Researcher: What is the starting design, and how does it sit on its target, a universal stress protein from a Planctomycetales bacterium?

Target: MIRKIDFNTLLVPIDFSENSKAAFAQAIGLVSGDNPVVILLHVIDSALPEFAETHDLGTREQIAQRMRERAGRLLTEYTEACPEGIEVDPIICEGRPFMEILQKADDFAVDAIVMSKVGRRGKVEELLFGSTAEKVLRGSTKPVLVLPSCD

Starting nanobody: QVKLEESGGGSVQAGGSLRLSCAASGHISDDYIMGWFRQVPGKEREGVARIFSSSGRTWYADSVRDRFTISQDNAKNTVYLQMNSLKLEDTAIYYCTLFFIIVNGNNSATDVWGQGTQVTVSS

This is the structural model for those sequences.
């Protein structure tokens, strides 16, 4: 007997690209069951604040704080668009994107990770996954839904 | 900076009960998810229970469902884990955790972990 998979809690990594916005919209359409939840995860790549500090653009902490503030404002726009009956929980963390995605998927016992692949241009080479998506696919213990890009 | 202080660990006989507490201190301006992970030395940590501050929604690992209850006192930014019918396999270090749901720039973006409290169940 094949059992129906219930996507009650989904994790959507968000980098604010059009592809990640599309992945979020598709995750909203996929969640089901009692009290469905979509976790929006934005990972600040820790290499970026460190790089900026070594180039005298501010302290690591100041730069990371500004990046968190910007990410928070952007994520709020996503939560405002959510249909009634679906809880959307935006979370910001810092680290290596693929590692944090895998860790949070395990930490929150999500039913799946929802991602978009890099855009499509009609050439085979342009159908390749981004670096983060490839590493998530290789390391995930959770189902990973890789959705077509919006073209 | 947000800090977590755990209490309530200790030793108990199998079938007994313990109540863990975790108080969050510091400036908390966002919604959050608080909860508990546990770790047996040499094994990977596992989530035990969590509660969402805004909705009160709870989650429990299957291994503890119906035996453990998580609750919150939002006036004190404190969560409690009531652990009943304790088994030998519940022996572990229990870590309180906090994940911010929305970061308004007043809190760190990283998850917050307590120091851990030992729970030991003996026969």
């Amino acid at each position: 007997m094949i059992r129906k998979i219930d996507f009650n809690t989904l994790l959507v990594p968000i980098d604010f690209s059009e592809n990640s916005k599309a992945a979020f919209a598709q995750a909203i359409g996929l969640v089901s069951g009692d009290n469905p939840v979509v976790i929006l995860l934005h990972v600040i790549d820790s290499a970026l604040p460190e790089f900026a500090e070594t180039h005298d653009l501010g302290t690591r902490e100041q730069i990371a704080q500004r990046m968190r503030e910007r990410a928070g404002r952007l994520l709020t726009e996503y939560t405002e668009a959510c249909p009634e009956g679906i809880e959307v929980d935006p979370i910001i963390c810092e680290g290596r994107p693929f590692m944090e995605i895998l860790q949070k998927a395990d930490d929150f016992a999500v039913d799946a990770i929802v991602m978009s692949k890099v855009g499509r241009r009609g050439k085979v080479e342009e159908l390749l996954f981004g670096s983060t998506a490839e590493k998530v696919l290789r390391g995930s213990t959770k189902p990973v839904l890789v959705l077509p890009s919006c073209d | 900076q947000v800090k977590l202080e755990e209490s309530g660990g200790g030793s108990v006989q199998a079938g007994g009960s313990l109540r863990l507490s975790c108080a969050a201190s510091g400036h908390i301006s966002d919604d959050y998810i608080m909860g508990w992970f546990r770790q047996v030395p040499g094994k990977e940590r596992e989530g035990v229970a969590r509660i969402f501050s805004s909705s009160g929604r709870t989650w429990y690992a299957d291994s503890v469902r119906d035996r453990f209850t998580i609750s919150q006192d939002n006036a004190k930014n404190t969560v409690y884990l009531q652990m009943n019918s304790l088994k030998l396999e519940d022996t572990a270090i229990y870590y309180c955790t906090l994940f911010f749901i929305i970061v308004n720039g007043n809190n760190s973006a990283t998850d917050v972990w307590g120091q851990g409290t030992q729970v030991t169940v003996s026969s």

Modeller: All structures and binding effects here are computed, not measured, and numbering is sequential along each chain. In CDR3, F99 lies against target K104 and F108, while residues 101 to 103 follow the target strand from D89 to I92. CDR1's I33 and CDR2's R50 also meet target F108, and framework R45 forms a salt bridge with target D107.

Researcher: What does F99G do?

Modeller: The modelled interaction gets much weaker. Glycine removes the ring that rests on target K104 and F108, and no reliable pose emerges. Losing that packing is a likely cause.

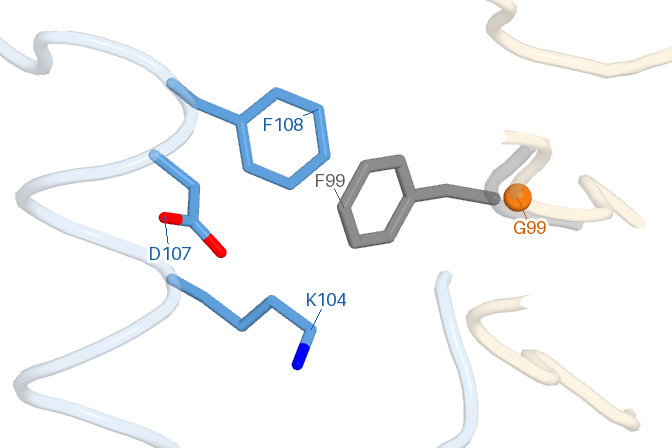
F99G is overlaid on the baseline pose, with the old side chain gray, the new residue orange and target K104, D107 and F108 blue. These views use one predicted model apiece and draw its polar contacts as dashes; a bond that most other predictions lack is treated as absent in the text.

Researcher: And F52I, in CDR2?

Modeller: It underperforms the starting design in silico. Phenylalanine lies against target D89, which the shorter, branched isoleucine may struggle to reach, though its placement is uncertain.

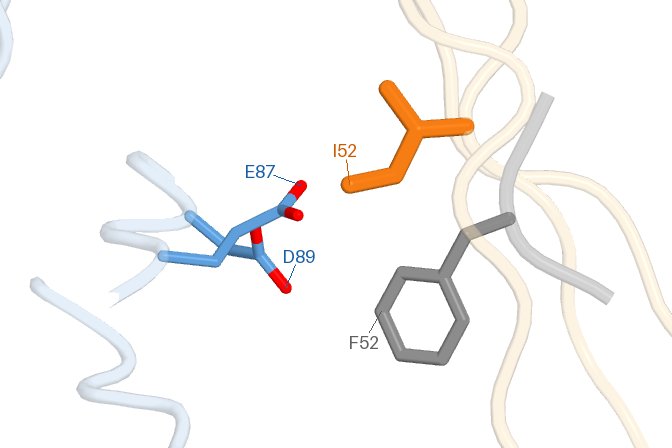
F52I is shown beside target E87 and D89.

Researcher: What about R50T+F100Y, spanning CDR2 and CDR3?

Modeller: Predicted binding weakens. R50 hydrogen-bonds to the backbone of target D107 and leans on F108, whereas F100 only grazes target P90 and I91. Threonine may be too short to replace arginine, but the pose is unresolved and neither change is isolated.

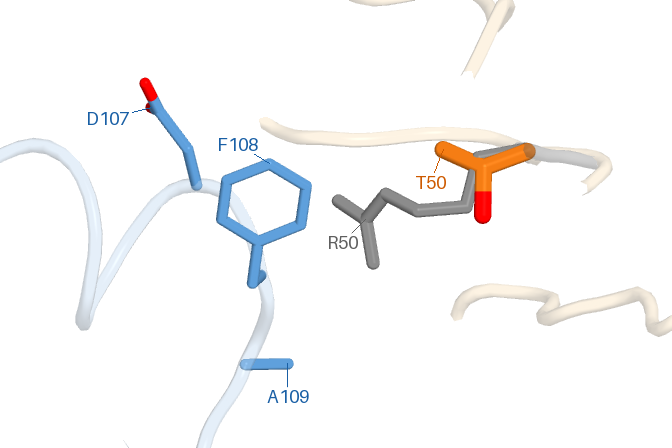
R50T is overlaid on the baseline pose near target D107, F108 and A109.

Researcher: How does F100L+G105V, both in CDR3, fare?

Modeller: This variant underperforms in silico, with no dependable pose. The backbone of G105 hydrogen-bonds to target Q65 in the baseline, and valine could crowd or restrict the loop there. The leucine may also contribute.

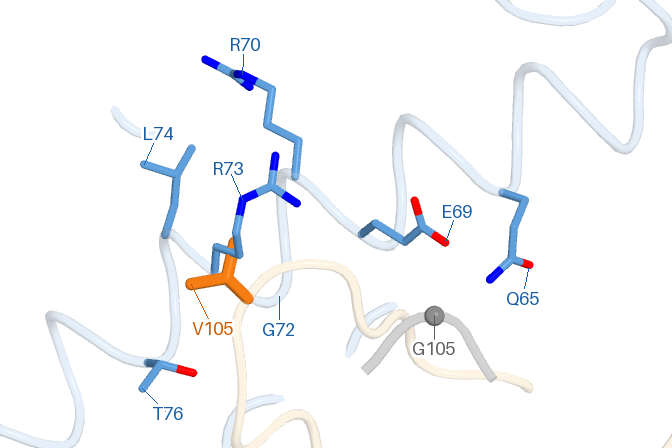
G105V is overlaid on the baseline pose near target residues including Q65, E69 and T76.

Researcher: And S55T+G105P?

Modeller: The modelled interaction gets weaker, and the placement is unclear. CDR2's S55 only brushes target E87. Proline removes the backbone NH at 105 and stiffens the loop where it meets target Q65. Both replacements of this glycine fit a need for flexibility, but neither comes alone.

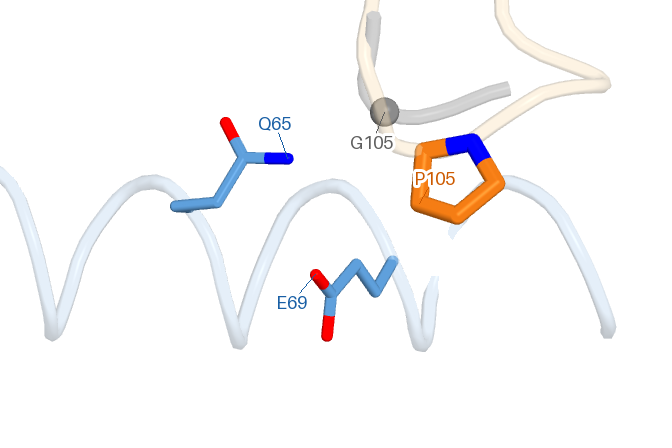
G105P is shown with target Q65 and E69.

Researcher: What does F100N do by itself?

Modeller: Predicted binding is about the same, so the baseline stays. Asparagine skims target P90 and I91 as phenylalanine does, suggesting that this ring is dispensable. Elsewhere, binder I102 gains contact with target I92, while G105 loses its bond to Q65.

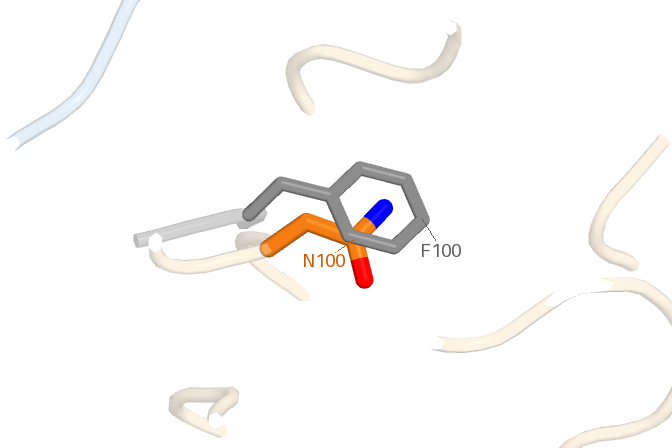
F100N is shown with no target residue near enough to draw.

Researcher: What about A109H in the binder's CDR3?

Modeller: It comes out level in silico and is not kept. Neither residue makes lasting contact with the target. Binder I102 loses its packing against target P90, at no evident cost.

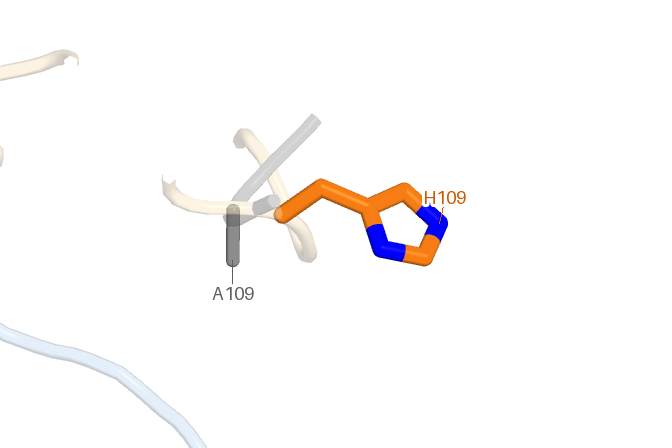
Binder A109H is shown with the old binder overlaid on the new pose and no target residue in drawing range.

Researcher: And A109W+D111T in the same loop?

Modeller: The modelled interaction becomes far weaker, with no trustworthy pose. Neither original residue steadily touches the target, so contacts do not explain this. Added bulk or the lost charge might alter the loop's shape.

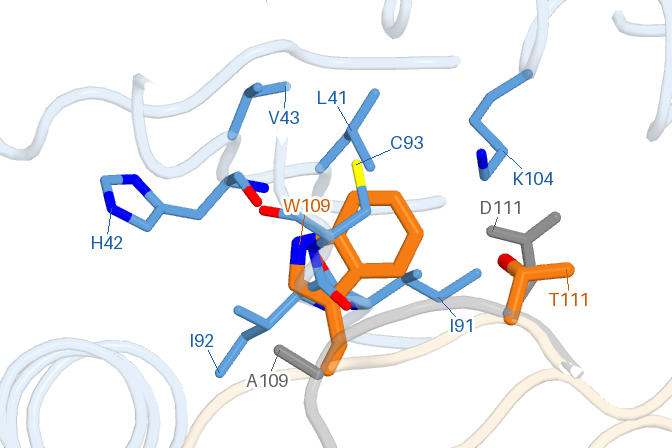
A109W+D111T is overlaid on the baseline pose near target residues including I91, I92 and K104.

Researcher: What happens with I102V+T110N, also in CDR3?

Modeller: It outperforms the starting design by a wide margin in silico and becomes the baseline. Valine keeps the backbone-to-backbone hydrogen bond and packing with target P90, and also nestles against G72 and I92. Its smaller size may suit this junction of helix and strand.

Where T110 only grazes target I92 and E94, N110 hydrogen-bonds to R68. Binder G105 switches its bond from target Q65 to T76, and I101 loses packing with P90. Either change, or both, could account for the gain.

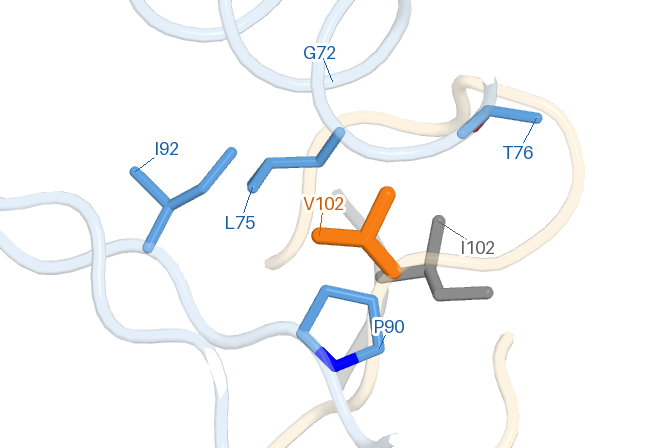
I102V is shown among target G72, L75, T76, P90 and I92.

Researcher: From that baseline, what does N104Y+S108W do in CDR3?

Modeller: Predicted binding falls sharply. Position 104 still scarcely reaches target T76, while tryptophan packs against target R68 and I92, where serine only brushes R68. The pose moves: binder D111 gains a salt bridge to target K104, but binder I33, R57 and I101 lose packing with F108, V37 and D89 respectively. The added bulk may buy local contact at the expense of the wider fit.

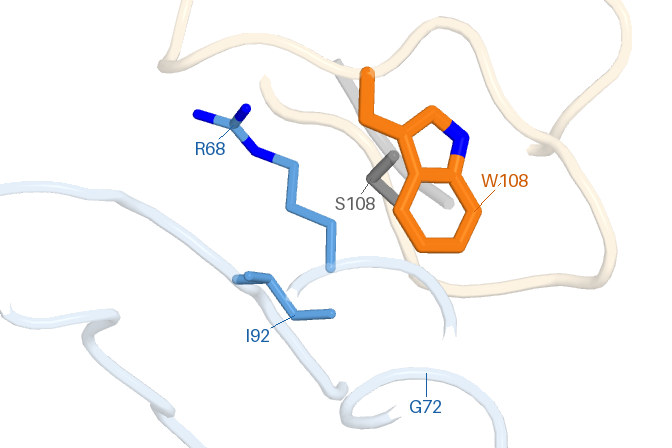
S108W is shown with target R68, G72 and I92.

Researcher: And F99S+S108F?

Modeller: This pair underperforms badly in silico and has no reliable pose. Serine removes the ring against target K104 and F108, echoing F99G, while phenylalanine adds bulk near target R68. Either could be costly.

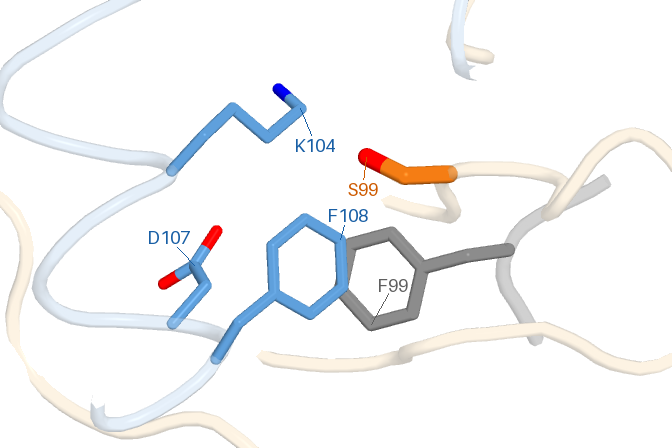
F99S is shown beside target K104, D107 and F108.

Researcher: What about W59Y+I101R?

Modeller: The modelled interaction gets much weaker. CDR2's W59 rests on target A109, and CDR3's I101 on target D89. Tyrosine offers less surface, and arginine may fit poorly despite the nearby acid. With the pose uncertain, both explanations are tentative.

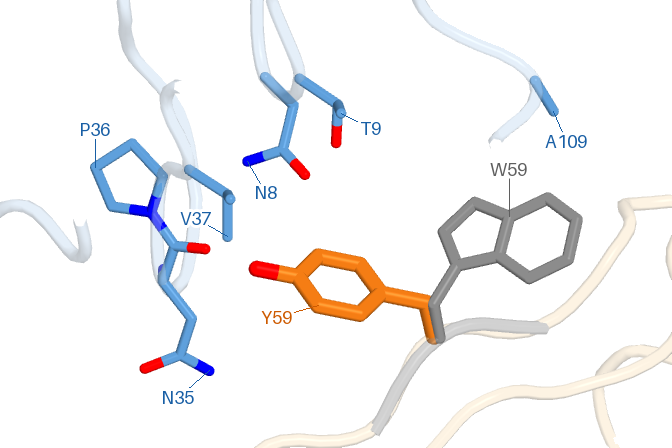
W59Y is overlaid on the baseline pose near target residues including T9, V37 and A109.

Researcher: How does F99Y compare?

Modeller: The modelled interaction gets stronger, and the change joins the baseline. Tyrosine preserves the packing with target K104 and F108 and adds packing and a hydrogen bond with D107. Binder I101 also gains contact with target I91. The site appears to reward a ring, especially one with a hydroxyl for the neighbouring aspartate.

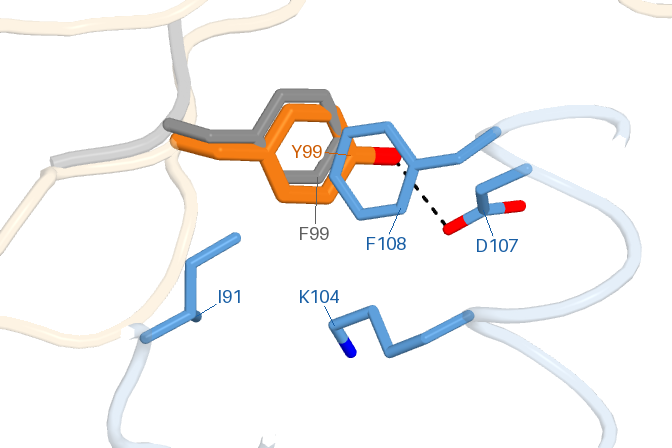
F99Y is shown with target I91, K104, D107 and F108.

Researcher: And F52R+S108E?

Modeller: It outperforms the baseline in silico, and both changes carry forward. Where phenylalanine simply rests against target D89, arginine packs and forms salt bridges with E87 and D89, and hydrogen-bonds to the backbone of V88. E108 lacks serine's backbone bond to target R68 and only skims R68 and I92.

Binder I33, I101 and N107 gain packing with target D89, P90 and R68 respectively, while binder R50 and N110 lose their bonds to D107 and R68. Matching the acidic strand with a positive charge is the plausible benefit, although no variant isolates it.

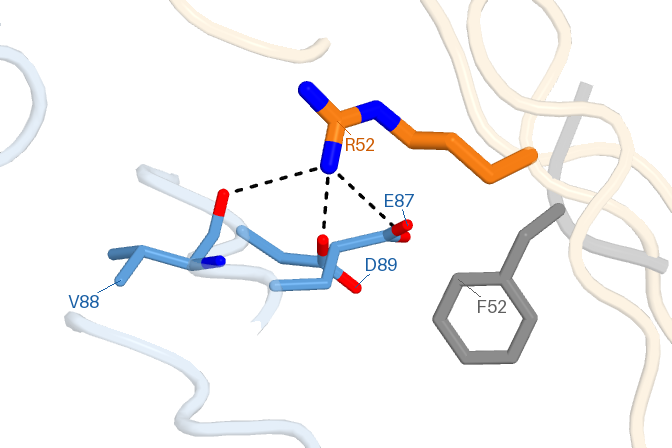
F52R is shown beside target E87, V88 and D89.

Researcher: What does S55N do in CDR2?

Modeller: Predicted binding holds roughly steady, and serine stays. In this baseline S55 hydrogen-bonds to target E87, and asparagine does too, so either small polar group seems adequate.

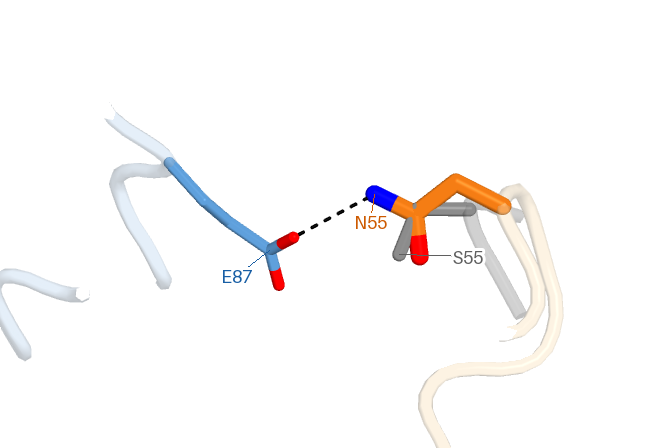
S55N is shown with target E87.

Researcher: And R57Q, in that same loop?

Modeller: There is little difference in silico, so arginine remains. Glutamine keeps the hydrogen bond to the backbone of target N35 and the packing with N35 and E87, losing only V37. A positive charge appears unnecessary here.

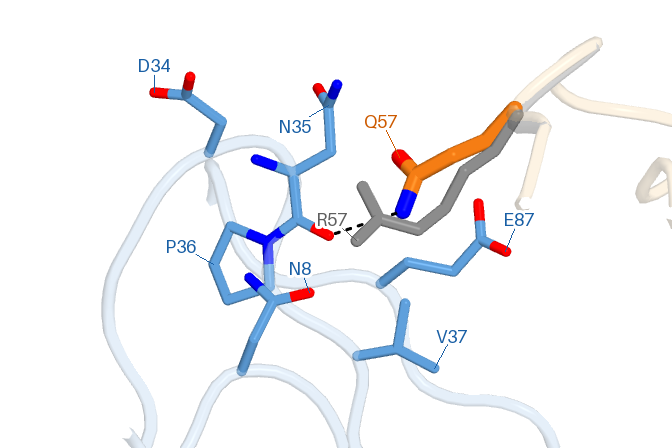
R57Q is shown near target residues including N35, V37 and E87.

Researcher: Which design comes out best overall?

Modeller: The one carrying F52R+F99Y+I102V+S108E+T110N. It far outperforms the start in silico, and its interface is predicted with confidence.

Final nanobody: QVKLEESGGGSVQAGGSLRLSCAASGHISDDYIMGWFRQVPGKEREGVARIRSSSGRTWYADSVRDRFTISQDNAKNTVYLQMNSLKLEDTAIYYCTLYFIVVNGNNEANDVWGQGTQVTVSS

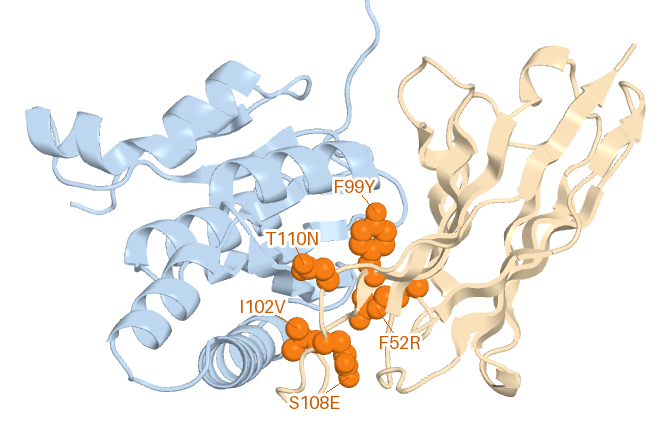
The final complex shows the target in pale blue and the binder in pale orange, with side chains that differ from the start as orange spheres.

Researcher: What does this target want from a binder?

Modeller: The predictions favor an aromatic residue at binder position 99, preferably tyrosine, against target K104, D107 and F108. Binder I33, F37, R45, R50 and W59 surround that patch. Along the target strand, they favor a long, positive side chain at 52 facing E87 and D89, and compact hydrophobic residues at 101 and 102, with the backbone bond to P90 intact. The support for R52 and V102 comes from pairs that also introduce E108 and N110.

Binder positions 55, 57 and 100 tolerate an amide side chain. The clearest things to avoid are removing the ring at 99 and placing isoleucine at 52. On the less certain evidence of paired changes, the predictions also favor keeping glycine at 105 and keeping large hydrophobic rings out of binder positions 108 and 109.